Q: The target is an Aspergillus protein containing an aflatoxin regulatory domain: MNPLTSPELCDLRDTPSNYNSKDPDIRPQKQAPSSLHSINSNIEQNKTTCDCATKTLLAFEAVQTDCYNDNQPPAILQAQKEAISICTRLLNCKGCSRRSELIMLVMAICRTLLHGVESLLPRCSFELRRDDWITTNKDSTISGNIRIGSWRLDNEDEFEVIRSLLTTRMTRLDTLIHQVKRVVHINNWLAHQKIVHEIMDHFRLVTSMVERTLLNI

The starting minibinder is: DKKDEIMKIFDKHRDKLFRFILKYFKKDFEDDDDDGDDDDDDDDEVKAPKKVQSFLDKIYRRLRQ

The two are predicted to dock like this:
Amino acid sequence: MNPLTSPELCDLRDTPSNYNSKDPDIRPQKQAPSSLHSINSNIEQNKTTCDCATKTLLAFEAVQTDCYNDNQPPAILQAQKEAISICTRLLNCKGCSRRSELIMLVMAICRTLLHGVESLLPRCSFELRRDDWITTNKDSTISGNIRIGSWRLDNEDEFEVIRSLLTTRMTRLDTLIHQVKRVVHINNWLAHQKIVHEIMDHFRLVTSMVERTLLNI
Amino acid sequence: DKKDEIMKIFDKHRDKLFRFILKYFKKDFEDDDDDGDDDDDDDDEVKAPKKVQSFLDKIYRRLRQ
């Protein structure tokens, strides 16, 4: 709250005017922090530990649908959850949320998440998991794919959990998309505003698909 | 090490990001790029890809920090 009161801080005032013009690498890590370092390094560390861009890129990779056939739905749902959380943190990070290039990456993740839900729906269809899939596949293998400790879920419980999680993902994605809309509006980035508009239209379509596939039963 | 791995991941997905971003910048320059009745204004075809490359370069730089 008290930006002024980060006096510890004094050091931060950049006592070090410029002797660190070692532009080459800003040596920052050790800058200082060492002396008032515990406090100062925490503050500096917060700035240098703002790893939003790296984490967001990793989230983008984790939600790519190229590997959905190789991964089970619970792992895919977990990656989606983590990606939404990472993007939300970026949007709450004052330094990163002003970077239009990082917001562009967030929007690419939002679109990818929507495609991921679309790709997941056929695998989570109530009708596929009910009778015909089991009977036709004969792959009535040992257990469902979901466990809670030693408790293995049967097919009905597994479907209910996946349905509930996917519905929750849509709700959280809705919140995320609206946060993006606020950020791009506040910064008046016109191209980004057009992109988020299309993402919102896509979200409405995917919502309708989810409601038809998972909730109209 | 870790940064090299991160930059490899970015390079792996660069094309997807390029196409995603280009879709929207291309829309903004559609009558410039849409060869329809244009008059040889080739410079307009270069603008959209350059803007997209600029965004990708900014992401790249942010990742290297």

Where do they meet?

A: Two binder helices cover a mostly helical site spanning target stretches A53–D66, R99–R111 and A191–E198. All structures and binding effects here are computed, not measured. Substituted residues are the binder's, and their contact partners are the target's. Each design modifies the running best, initially the starting sequence, and replaces it only if predicted to be better.

Q: D33 has no steady contact, while R62 touches R99 and L102 and forms a salt bridge with E101. How would D33->N with R62->I change engagement?

A: Predicted engagement weakens. No reliable pose emerges, leaving the cause unclear.

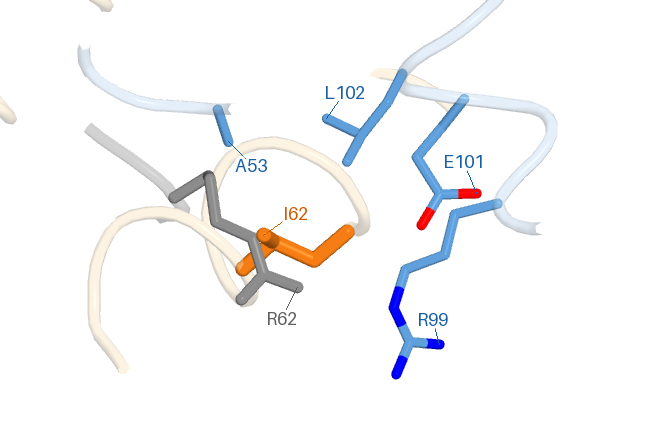
R62->I near target R99, E101 and L102, with the old side chain gray, the new one orange and target residues blue. These views use one predicted model apiece and draw its polar contacts as dashes; only those that persist from model to model count as bonds in the text.

Q: I6 rests on T54 and L58. Is I6->T with R62->W, beside E101, an improvement or a liability?

A: A large predicted liability, with no dependable pose. Threonine may weaken the hydrophobic contact, or tryptophan may be too bulky.

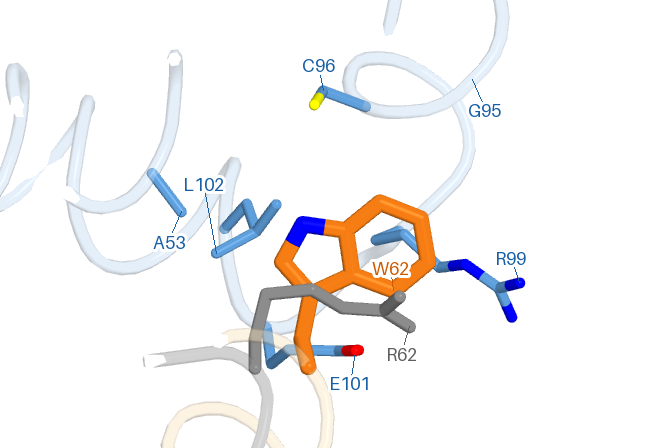
R62->W near target R99, E101 and L102.

Q: H13 touches F60, E61 and Q64, and L17 touches F60 and L105. Does H13->K with L17->V improve affinity?

A: No, predicted affinity drops sharply, and placement is uncertain. Both substitutions could leave target F60 less well covered.

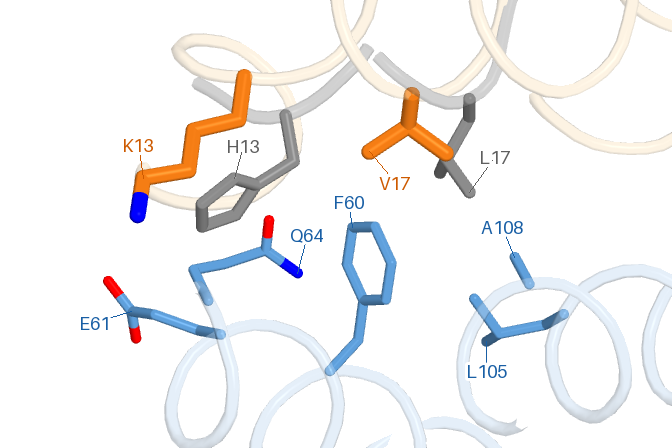
H13->K and L17->V overlaid on the earlier pose, near target F60, E61 and L105.

Q: I9 and F10 both lie against L57, and I9 also meets E61. Is binding worse or better with I9->V and F10->M?

A: Worse, as modelled, with no settled pose. Both remain hydrophobic, so size and shape may matter around L57.

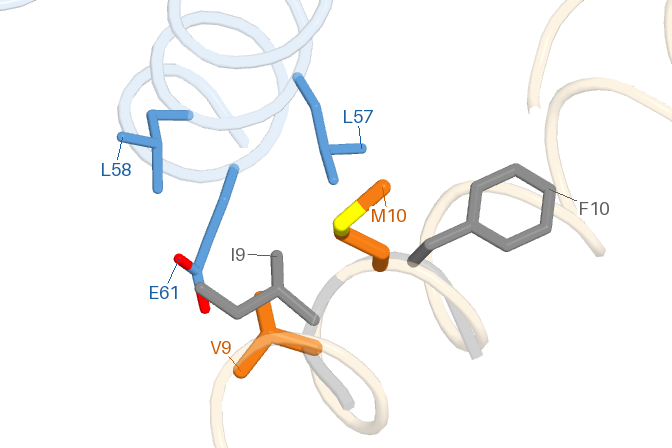
I9->V and F10->M overlaid on the earlier pose, near target L57, L58 and E61.

Q: F55 sits among S100, E101, M104 and H192, and I59 touches E101. Does F55->N with I59->K push affinity up or down?

A: Far down, in the prediction. The pose is unresolved, but lysine's possible attraction to E101 may not repay the lost hydrophobic packing.

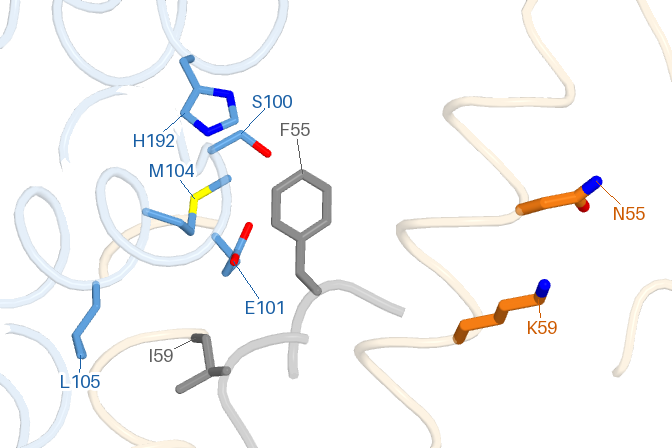
F55->N and I59->K overlaid on the earlier pose, near target E101, M104 and H192.

Q: F25 contacts A191. What does F25->L do to engagement when paired with R62->M, beside R99 and E101?

A: It is predicted to weaken, and no clear pose forms. Leucine may not reach the small A191, though methionine could also be responsible.

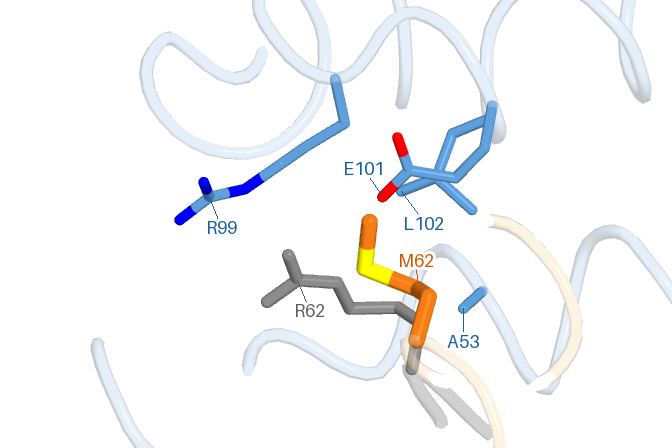
R62->M overlaid on the earlier pose, near target R99, E101 and L102.

Q: D28 makes a salt bridge with K194. Does D28->N with I6->T, over T54 and L58, help or hurt?

A: It hurts predicted binding badly, leaving no trustworthy pose. Both designs containing T6 fall steeply, suggesting that this patch needs a hydrophobic partner, though T6 never appears alone.

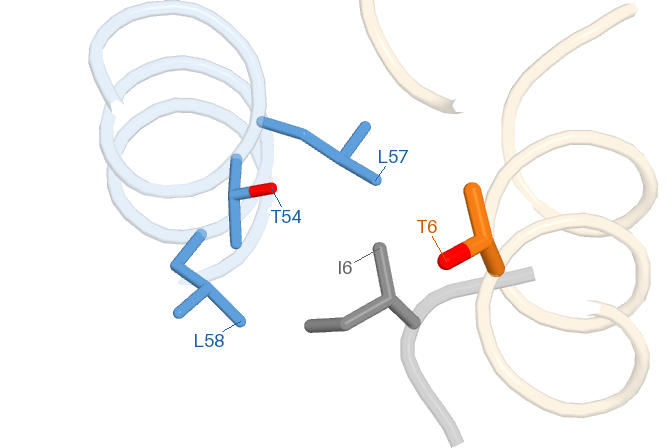
I6->T overlaid on the earlier pose, near target T54, L57 and L58.

Q: K12 pairs with the oppositely charged E61, and F55 lies against M104 and H192. Does affinity improve with K12->Y and F55->Y?

A: No, computed affinity falls a long way, and the binder cannot be placed reliably. Losing the charge pair or burying a hydroxyl at position 55 could explain it.

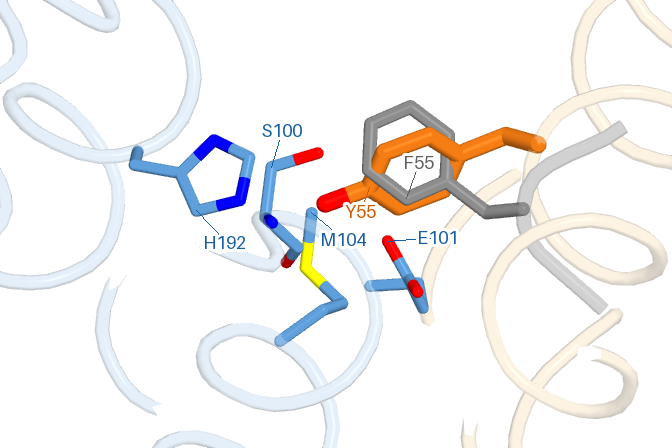
F55->Y overlaid on the earlier pose, near target S100, M104 and H192.

Q: Y24 lies on I195 and hydrogen-bonds to E198. Is binding better or worse with Y24->K and L17->I, beside F60 and L105?

A: Much worse in the model, with the pose in doubt. Lysine lacks a ring to cover I195, and isoleucine branches nearer the backbone than leucine, so either might fit poorly.

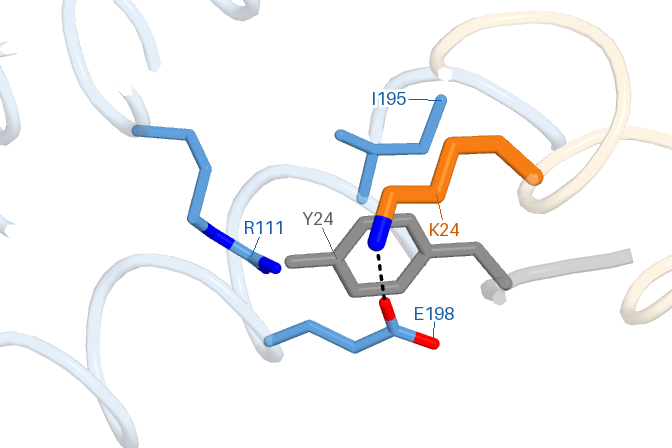
Y24->K near target R111, I195 and E198.

Q: K51 has no steady partner, while D28 pairs with K194. Which way do D28->F and K51->E move affinity?

A: Strongly up, by prediction, and this becomes the running best. F28 gives up the salt bridge and lies against A191 and K194, while binder H13 loses its contact with Q64. The ring probably suits alanine and the hydrocarbon stem of lysine. E51 has no steady contact, but an indirect contribution remains possible.

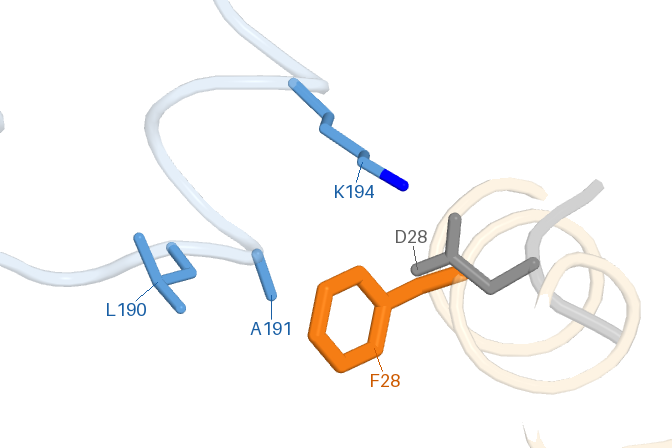
D28->F near target L190, A191 and K194.

Q: With F28 and E51 in place, how does engagement respond to F10->M, at L57, and L17->Q, at F60 and L105?

A: Modelled engagement weakens greatly, with no convincing pose. Polar glutamine probably suits those hydrophobic partners poorly, and methionine may not replace the ring.

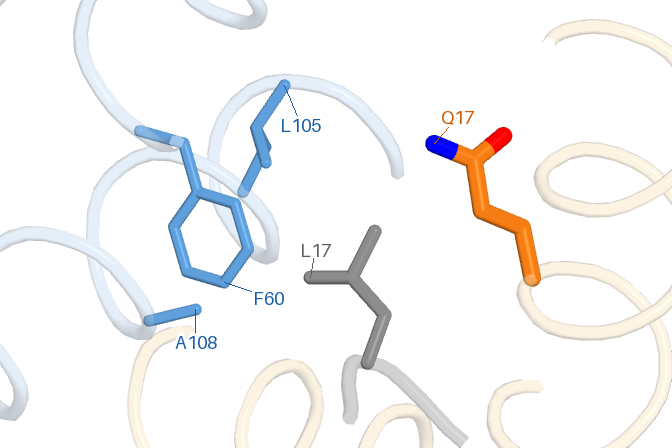
L17->Q overlaid on the earlier pose, near target F60, L105 and A108.

Q: F10 touches L57, and I59 touches E101. Is F10->H with I59->L a gain or a liability?

A: A severe predicted liability, without a reliable pose. Histidine may be too polar for L57, while leucine is the milder change chemically.

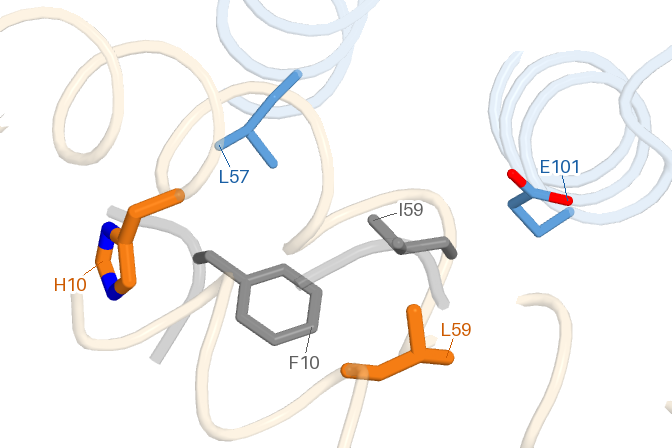
F10->H and I59->L overlaid on the earlier pose, near target L57 and E101.

Q: In the running best, K27 forms a salt bridge with E198, and R61 has no steady contact. Does K27->H with R61->N raise affinity?

A: No, predicted affinity is about steady, so neither is kept. H27 hydrogen-bonds to E198, perhaps standing in for the salt bridge, and N61 has no steady partner.

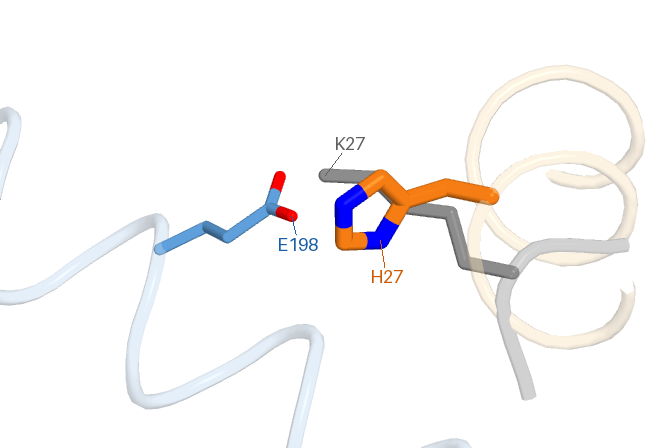
K27->H near target E198.

Q: F28 rests on A191 and K194. Is binding worse or better with F28->W plus K27->H, beside E198?

A: Far worse, as computed. The pose shifts, and neither residue holds a steady contact. Since H27 was tolerated in the previous design, tryptophan's bulk is the likelier cause.

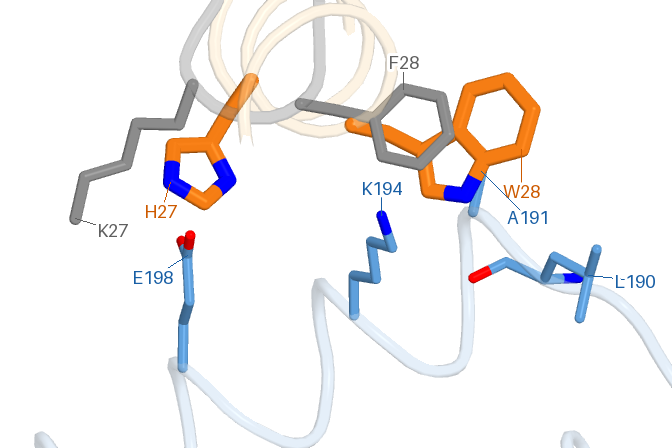
F28->W and K27->H near target A191, K194 and E198.

Q: Y24 touches I195 and E198, and K58 touches E101. Do Y24->L and K58->V send affinity up or down?

A: Steeply down in the prediction, with placement uncertain. Both designs lacking Y24 suffer, hinting that its ring matters, although valine also removes a positive charge near E101 and favors helices less.

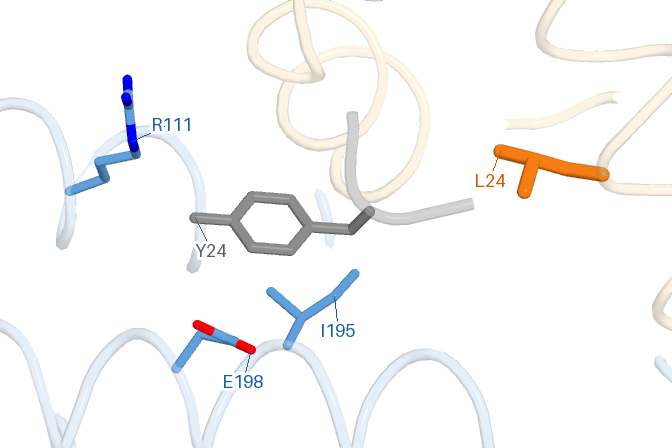
Y24->L overlaid on the earlier pose, near target R111, I195 and E198.

Q: I59 touches E101, and R62 pairs with E101 while lying against L102 and the like-charged R99. How would I59->L with R62->I change engagement?

A: Predicted engagement strengthens, making this the running best. L59 still touches E101, and I62 nestles against R99, E101 and L102. Relieving repulsion while packing against these side chains may outweigh the lost salt bridge. Both substitutions appeared earlier in poorer designs, so their companions or the surrounding sequence probably mattered.

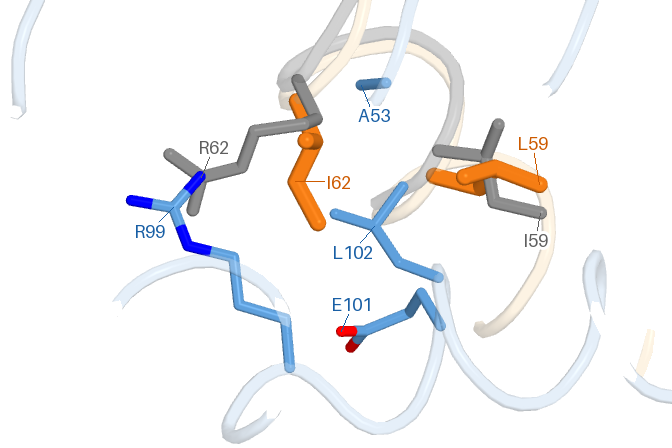
R62->I and I59->L near target R99, E101 and L102.

Q: Now I62 meets R99, E101 and L102, and K27 still pairs with E198. Does K27->Y with I62->M help or hurt?

A: It hurts predicted binding, so neither is kept. Y27 leans on E198 without a salt bridge, and M62 retains isoleucine's partners and also reaches A53. The lost charge pair or methionine's flexibility may cost more than that contact returns.

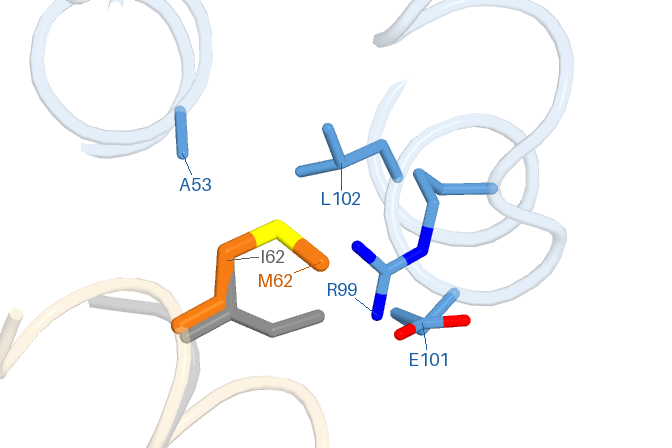
I62->M near target A53, R99, E101 and L102, with the old binder overlaid on the new pose.

Q: Which design is best overall?

A: The one carrying D28->F, K51->E, I59->L and R62->I, which has a confidently modelled interface and is predicted to bind far better than the start: DKKDEIMKIFDKHRDKLFRFILKYFKKFFEDDDDDGDDDDDDDDEVKAPKEVQSFLDKLYRILRQ

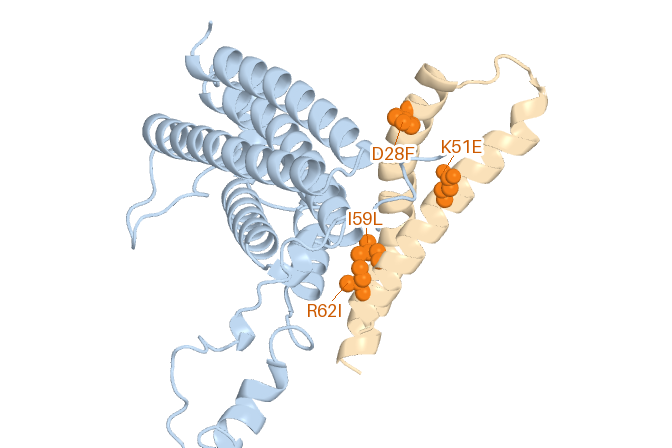
The final complex, with the target pale blue, the binder pale orange and side chains that differ from the start as orange spheres.

Q: What does this target want from a binder?

A: The predictions favor broad hydrophobic coverage. On the binder's first helix, I6, I9 and F10 cover the target's T54, L57 and L58 patch, while H13 and L17 meet F60. Aromatic rings continue the surface, with F20 on M104 and A108, Y24 on I195, F25 on A191 and F28 on K194. On the second helix, they favor F55 against M104 and H192, and aliphatic L59 and I62 around E101.

Polar contacts complete the modelled interface: binder K12 pairs with E61, K16 with D66, and K27 with E198, where histidine also appears tolerable. The predictions argue against smaller or more polar residues at positions 6, 10, 17 and 55, losing the ring at 24, and tryptophan at 28. Because the substitutions come in pairs, each single-position preference remains an inference.